The target is ABC-three component system middle component 6, from Enterobacteriaceae.

Target sequence: MIINSQYPNKSLYLLGGNVLAILKDNLHNRLSLDYLHDKCELRYGDISFPYFIYALDWLYIINAIDLDDNGSIFCVN

Starting antibody Fv, numbered sequentially along each chain: VH: QVHLQQSGAELLRPGTSVKMSCKASGYTYTKITIGWTKQRPGHGLEWIGDIRIGYGTTNYNEKFKGKATLTADKSSSTAYMQFSSLTSEDSAIYYCARGGDKSSSSGAYSYWGQGTSVTVSS VL: DIILTQDELSNPVTSGESVSISCRSSKSIGGPFTDLLFNWFLQRPGQSPQLLIYLASKRYSGVSDRFSGSGSGTDFTLEISRVKAEDVGVYYCQQWFIDSPTFGGGTKLEIK

The two are predicted to dock like this:
């Protein structure tokens, strides 16, 4: 993973944790990409969509989230 | 319904500047991203940059840094793009576009303006 | 920068046939989520571009189910079944990697 964004590596780690927090607060524990991004922006401020997706890739690599057949995101536990 | 209305065609001389506009309507919130593209005849689409109207944050294609300036007026939901030091290579159609409703297109450019034709001639 | 290469269609397409349009990226776009940052647009003659496919494979609202997108890594494909006159135009792929989205050069669809 090449990180040449305006966000340092520690910022990406923090964004990943914020994403997980949003997922865990949802009663259904399955959110669309758009809705998850909207909720993250509402709670934590401006996040470009590509950078948000970058954080999801990281969360997927560490086996914290997965994607279902409908394209919804959920926590792996 | 979302609509993007762009400013009218421009006929300009080399060495001058131009500022074109893109007014967004049909919105109920101010956090939108407006992207700009260039299309010359016989060429494809080339991304120039984008601006987040609510935050004022800009991102530029490296090729257009120093050439293009993106600004916005939050109160009127209007984005602007200014080109400086015009040359014949700047003759093109310029489109503004925004990501759709976040729930329906994941930020992809689902709404496009009609285009602004810029012609640079002596 | 990521360069997207689209092949030309060798001949005009017969109405009712299926066509496959390819788009190849110069670098792997990333993992399973960054591969989703891939869109397809149609620009009909004299019109603005319009979104067909987003997230690599999802049809935008109002887009016919004759259109489907697929791919991952460096290879992406747009499939158009039962091609109609209204499908004539130039098809552009787009990637939206972190800093600078880029478009492919376009693939022109003509019907004989």
């Amino acid at each position: 993973m090449i990180i040449n964004s305006q966000y340092p590596n520690k910022s990406l780690y923090l964004l990943g944790g914020n994403v997980l927090a949003i997922l865990k607060d949802n009663l259904h524990n399955r959110l669309s990409l758009d809705y998850l991004h909207d909720k993250c922006e509402l709670r934590y401020g401006d996040i470009s969509f590509p950078y948000f997706i970058y954080a999801l890739d990281w969360l997927y690599i560490i086996n914290a989230i997965d994607l279902d057949d409908n394209g919804s995101i959920f926590c792996v536990n | 319904q979302v609509h993007l209305q762009q400013s009218g065609a421009e006929l300009l001389r080399p060495g001058t500047s131009v500022k074109m506009s893109c007014k967004a309507s049909g919105y109920t919130y101010t956090k939108i991203t407006i992207g700009w593209t260039k299309q010359r005849p016989g060429h494809g689409l080339e991304w120039i940059g984008d601006i987040r109207i609510g935050y004022g944050t800009t991102n530029y294609n490296e090729k257009f840094k120093g050439k293009a300036t993106l600004t916005a007026d939050k109160s009127s939901s209007t984005a602007y793009m200014q080109f400086s030091s015009l040359t014949s290579e700047d003759s093109a159609i310029y489109y503004c576009a925004r990501g759709g409703d976040k729930s329906s297109s994941s930020g992809a450019y689902s709404y496009w303006g009609q285009g602004t034709s810029v012609t640079v001639s002596s | 920068d990521i360069i997207l290469t689209q092949d030309e269609l060798s001949n005009p397409v017969t109405s009712g046939e299926s066509v496959s349009i390819s788009c190849r990226s110069s670098k792997s776009i990333g993992g399973p989520f960054t591969d989703l940052l891939f869109n397809w647009f149609l620009q009909r003659p004299g019109q603005s571009p319009q979104l067909l496919i987003y997230l690599a494979s999802k049809r935008y609202s109002g887009v016919s189910d004759r259109f489907s997108g697929s791919g991952s890594g460096t290879d992406f494909t747009l499939e158009i079944s039962r091609v109609k006159a209204e499908d004539v135009g130039v098809y552009y792929c787009q990637q939206w990697f972190i800093d600078s989205p880029t478009f492919g050069g376009g693939t022109k669809l003509e019907i004989k």

All structures and binding effects described here are computed, not measured.

Is the binder predicted to bind better or worse after light G31M/T34D/L37D? Light Gly31 and Thr34 hydrogen-bond to target Asp57, while light Leu37 rests against target Phe49, Pro50 and Ile53. Far worse, it is predicted, so the starting design remains the reference. No reliable pose emerges. Plausibly, one new carboxylate repels Asp57 and the other suits the hydrophobic patch poorly.

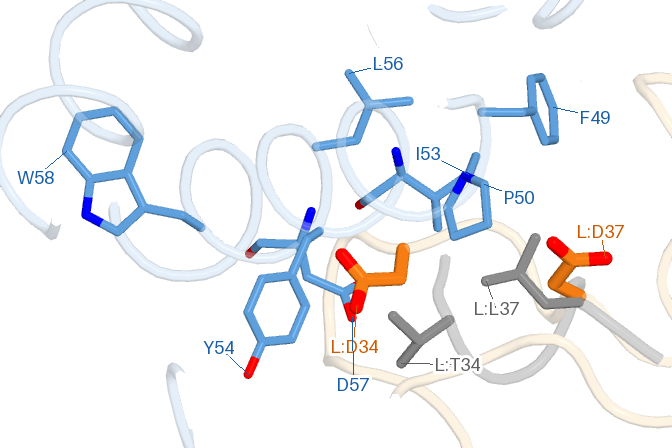
Light T34D/L37D laid onto the earlier pose near target Phe49, Ile53 and Asp57, with old side chains gray, new ones orange and target residues blue. Dashes in these pictures mark polar contacts in a single prediction; the text counts only contacts that most of the models share.

Would the heavy I34M/K102R variant be expected to bind better or worse than the reference? Heavy Ile34 makes no lasting contact; heavy Lys102 lies against target Asp34, hydrogen-bonds to His37 and forms a salt bridge with Glu41. Better, by prediction, and it becomes the reference. Heavy Arg102 trades the His37 and Glu41 links for a salt bridge with Asp34, while heavy Met34 stays off the target. Arginine's broad charged tip may suit that aspartate, though neither mutation is tested alone.

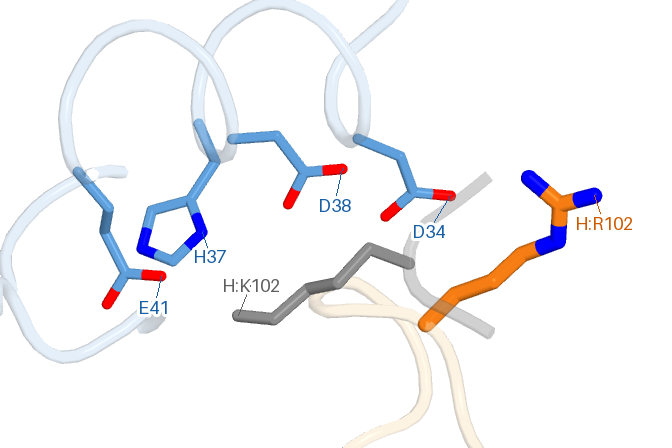
Heavy K102R beside target Asp34, His37 and Glu41.

Does heavy R102N/S104P with light F97Y reduce the binder's modelled hold? Heavy Arg102 and Ser104 both bond to target Asp34, Ser104 also meets target Phe49, and light Phe97 leans on target Tyr54. Yes, the predicted hold is greatly reduced. The pose shifts: heavy Asn102 and Pro104 only graze the target, light Tyr97 loses contact, and neighboring links to target His37 and Glu41 disappear. Removing both a positive charge and hydrogen-bond donors probably unmoors the loop from Asp34.

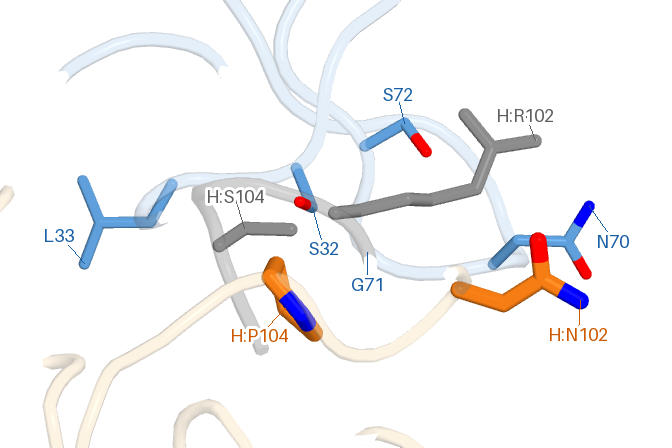
Heavy R102N/S104P near target Leu33, Asn70 and Gly71, with the old binder laid onto the new pose.

Does heavy S103V with light G30Y/L37M improve computed binding, or is it a liability? Heavy Ser103 hydrogen-bonds to target Asp34, His37 and Asp38, light Gly30 brushes target Asp57, and light Leu37 covers the Phe49 patch. Neither; it is predicted to be neutral, and the reference stays. Heavy Val103 keeps the backbone bond to Asp34 and nestles against His37 and Phe49, perhaps offsetting the lost hydroxyl bonds. Light Met37 reproduces leucine's contacts, and light Tyr30 adds none.

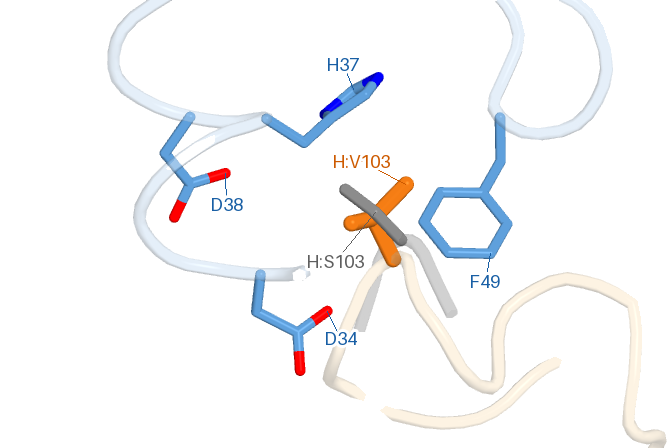
Heavy S103V among target Asp34, His37, Asp38 and Phe49.

Does modelled binding survive heavy S103D with light F33L/L37Y intact? Heavy Ser103 bonds to target Asp34, His37 and Asp38, and light Leu37 sits on the Phe49 patch. Light Phe33 fills a pocket lined by target Leu33, Ile53, Leu56, Tyr60, Ile65, Leu67 and Ile73. No, predicted binding weakens sharply, with no dependable pose. Aspartate among acids, an underfilled pocket and a bulky ring on the patch could each contribute.

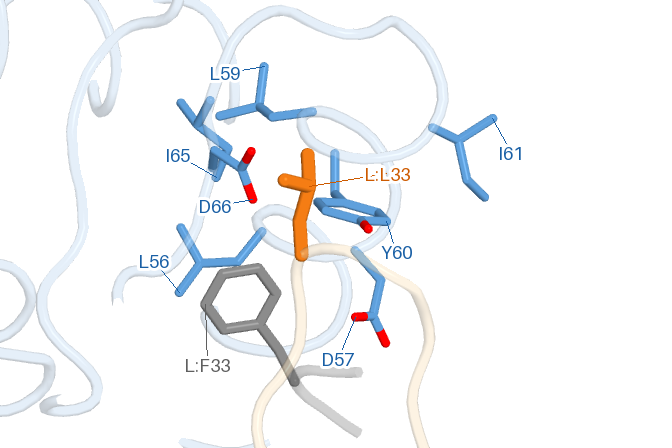
Light F33L laid onto the earlier pose near target Leu56, Tyr60 and Ile65.

Up, down or flat: how does heavy R52E with light F33Y/L37K affect computed binding? Heavy Arg52 pairs with target Asp46, while light Phe33 and Leu37 occupy the hydrophobic pocket and patch. Far down, the prediction says, and the complex cannot be placed with confidence. The charge reversal probably repels Asp46, and burying a hydroxyl or a lysine charge in those nonpolar sites may add to the cost.

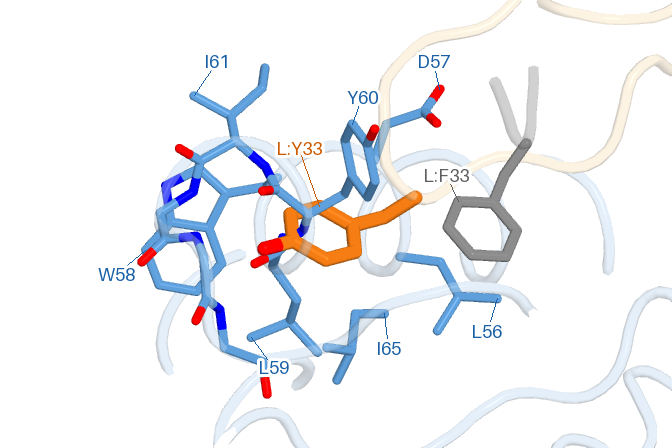
Light F33Y laid onto the earlier pose near target Leu56, Tyr60 and Ile65.

Would predicted binding be better or worse after heavy S104D/S106L? Heavy Ser104 hydrogen-bonds to target Asp34 through backbone and side chain, and heavy Ser106 skims target Phe49. Worse, as modelled. Heavy Leu106 does settle against Phe49, but heavy Asp104 leaves the target and heavy Ser103 loses target His37 and Asp38. Repulsion from Asp34 may displace the loop, outweighing the added packing.

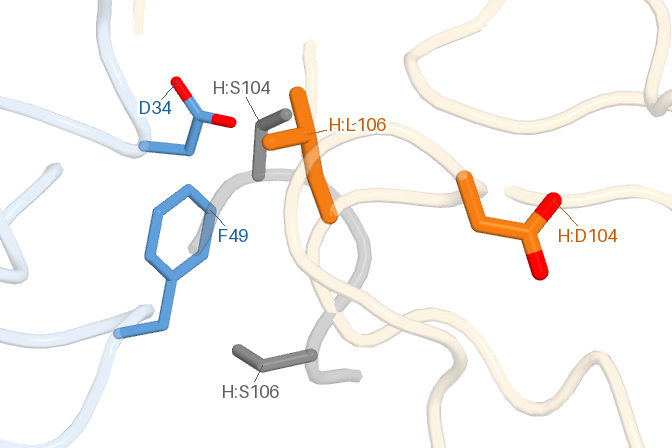
Heavy S104D/S106L near target Asp34 and Phe49, with the old binder laid onto the new pose.

Is the heavy K31R/S104T/S110A variant predicted to bind better or worse than the reference? Heavy Lys31 forms a salt bridge with target Glu41, heavy Ser104 holds target Asp34, and heavy Ser110 has no steady partner. Worse than the reference, by prediction. In a shifted pose, heavy Arg31 reaches target Asp38 and Leu42, while heavy Thr104 and Ala110 make no lasting contact. Heavy Arg102 and Ser103 also lose contacts. Even threonine's extra methyl may crowd the serine's site.

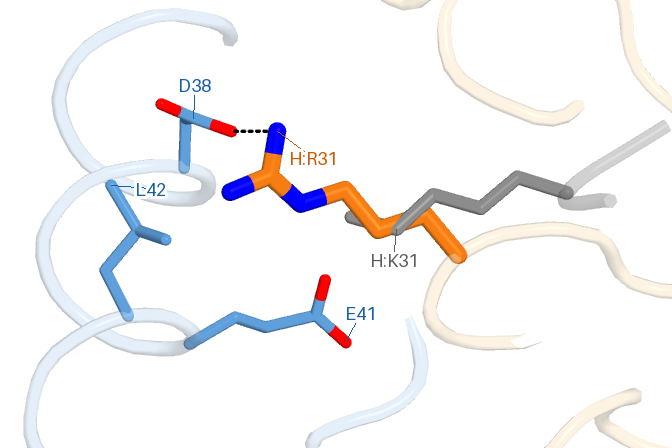
Heavy K31R beside target Asp38, Glu41 and Leu42.

Does heavy S103P with light T34S/I98L loosen the modelled hold on the target? Heavy Ser103 bonds to target Asp34, His37 and Asp38, light Thr34 to target Asp57, and light Ile98 touches target Tyr51 and Tyr54. No, the predicted hold becomes firmer, making this the reference. Heavy Pro103 gives up the hydrogen bonds but fits against Asp34, His37 and Phe49. Light Ser34 and Leu98 keep their predecessors' contacts, and light Asp99 now meets target Pro50. Proline may stiffen the loop helpfully, although the credit cannot be divided.

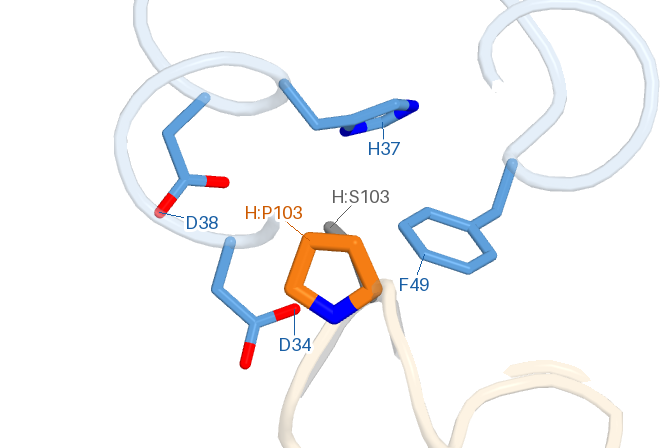
Heavy S103P among target Asp34, His37, Asp38 and Phe49.

Does light K27R/L37F/W96V improve computed binding, or is it a liability? Light Lys27 has no regular contact, whereas light Leu37 and Trp96 together cover target Phe49 and Pro50, with Leu37 also reaching Ile53. It is a large predicted liability. Light Phe37 misses Ile53, light Val96 misses Phe49, and light Arg27 remains unengaged. Heavy Lys31 gains a salt bridge with target Asp38, apparently too little to compensate. The patch seems to need matching shape as well as hydrophobicity.

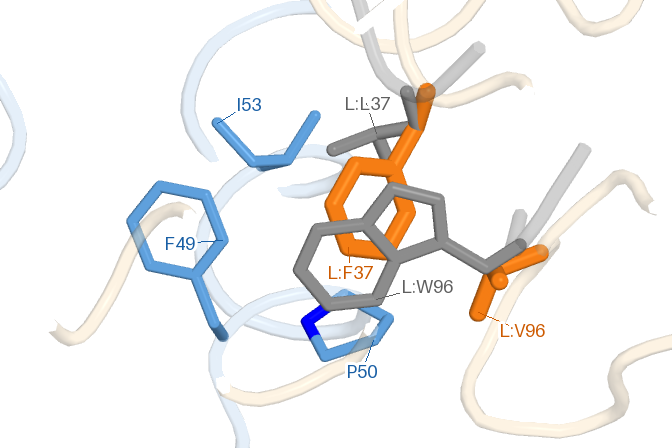
Light L37F/W96V against target Phe49, Pro50 and Ile53.

Does modelled binding survive heavy T57I with light G31P/L37N intact? Heavy Thr57 hydrogen-bonds to target Asp46, light Gly31's backbone bonds to target Asp57, and light Leu37 covers the Phe49 patch. No, it is predicted to weaken. Heavy Ile57 loses contact, light Pro31 touches target Asp57 and Ile61 without that bond, and light Asn37 hardly reaches the patch. Missing hydrogen-bond donors and thinner hydrophobic cover are likely causes.

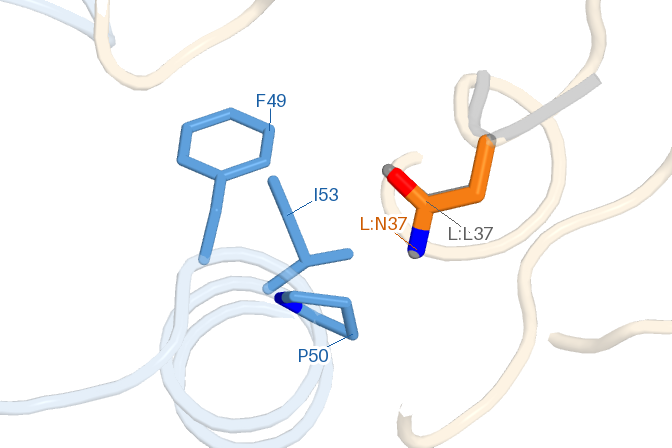
Light L37N beside target Phe49, Pro50 and Ile53.

Up, down or flat: what does heavy R52Y with light G31R/L36H do to predicted binding? Heavy Arg52 now bridges target Glu41 and Asp46, light Gly31 bonds to target Asp57, and light Leu36 grazes target Leu33. Steeply down, in the model. The binder shifts, placing heavy Tyr52 against target Gln6; light Arg31 merely touches Asp57, and light His36 is out of contact. Other heavy-chain links to Glu41 and Asp46 vanish too, suggesting that Arg52's charge helps position this region.

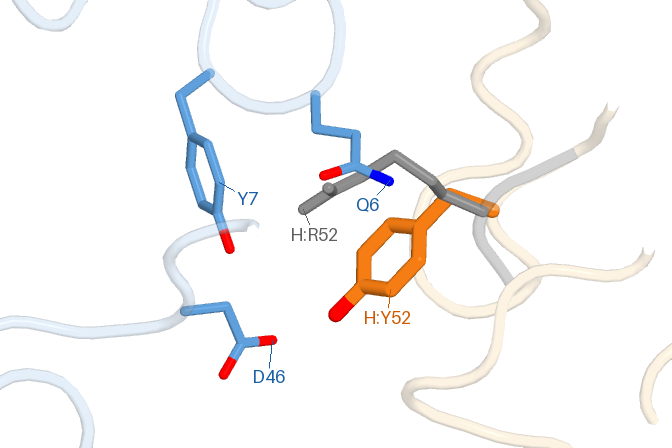
Heavy R52Y near target Gln6, Tyr7 and Asp46, with the old binder laid onto the new pose.

Would the binder be expected to bind better or worse after heavy S104Y/S106R with light L37R? Heavy Ser104 bonds to target Asp34, heavy Ser106 skims target Phe49, and light Leu37 lies on the patch around it. Much worse, it is predicted, and no credible pose results. Tyrosine may be too large for the serine's site, and arginine is probably a poor partner for the patch, however acidic the surroundings.

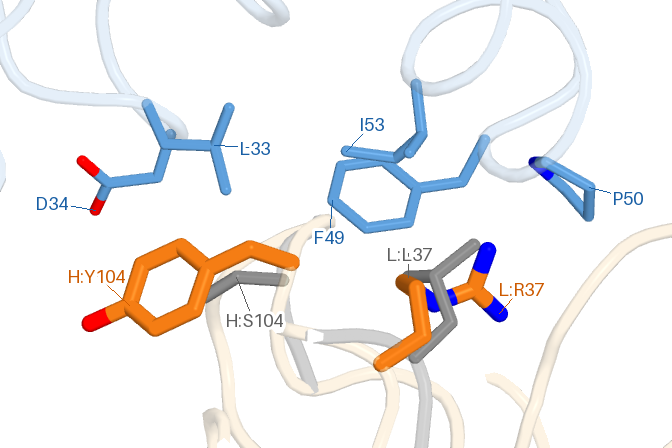
Light L37R and heavy S104Y near target Asp34, Phe49 and Ile53.

Is the variant with heavy K31R and light I29L/F97T predicted to bind better or worse than the reference? Heavy Lys31 pairs with target Glu41, light Ile29 has no steady contact, and light Phe97 leans on target Tyr54. Better, by prediction, so it takes over as the reference. Heavy Arg31 keeps the salt bridge, light Leu29 stays off the target, and light Thr97 only brushes target Pro50, while light Asp99 loses its contacts. These contacts do not explain the gain. Still, K31R can be accommodated, which casts more suspicion on heavy S104T in the earlier variant.

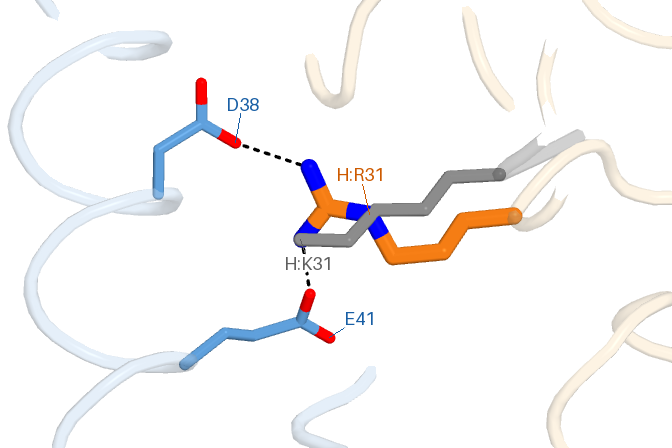
Heavy K31R beside target Asp38 and Glu41.

Does heavy S106Y with light L98V reduce the binder's modelled hold? Heavy Ser106 skims target Phe49, and light Leu98 rests on target Pro50, Tyr51 and Tyr54. No, the predicted hold is about the same, and the reference stays. Heavy Tyr106 only grazes target His37 and Phe49, and light Val98 keeps leucine's partners, so both sites appear to allow some change in size.

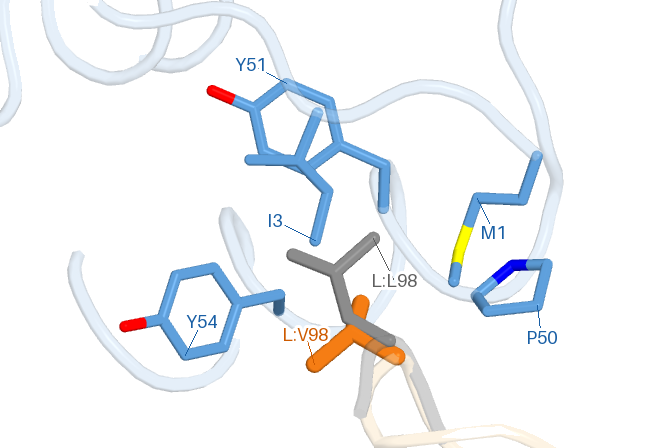
Light L98V against target Pro50, Tyr51 and Tyr54.

The best design overall carries heavy K31R/I34M/K102R/S103P and light I29L/T34S/F97T/I98L. It is predicted to bind far better than the start, with a confidently modelled interface.

Final sequence: VH: QVHLQQSGAELLRPGTSVKMSCKASGYTYTRITMGWTKQRPGHGLEWIGDIRIGYGTTNYNEKFKGKATLTADKSSSTAYMQFSSLTSEDSAIYYCARGGDRPSSSGAYSYWGQGTSVTVSS VL: DIILTQDELSNPVTSGESVSISCRSSKSLGGPFSDLLFNWFLQRPGQSPQLLIYLASKRYSGVSDRFSGSGSGTDFTLEISRVKAEDVGVYYCQQWTLDSPTFGGGTKLEIK

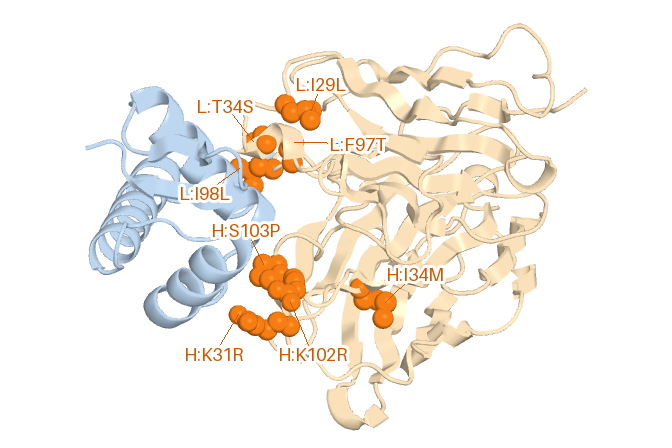
The whole final complex, target pale blue and binder pale orange, with side chains that differ from the start as orange spheres.

The predictions favor hydrophobic light-chain contacts flanked by partners for the target's acids, although every position was changed in combination with others. Light Phe33 fills the pocket around target Leu56 and Tyr60. Light Leu37 and Trp96 cover target Phe49 and Pro50, with methionine the only replacement for Leu37 seen without a predicted loss. An aliphatic side chain at light 98 suits target Tyr51 and Tyr54, and light Gly31 with a small hydroxyl at light 34 suits target Asp57.

On the heavy chain, the predictions favor arginines at 31, 52 and 102, facing target Glu41, Asp46 and Asp34 respectively. Heavy Thr57 supports the link to Asp46, proline fits at heavy 103, and heavy Ser104 is worth keeping, since every variant replacing it fares worse. The predictions disfavor carboxylates facing the target's acids, polar, charged or aromatic residues at light 37, and replacing light Phe33 or Trp96.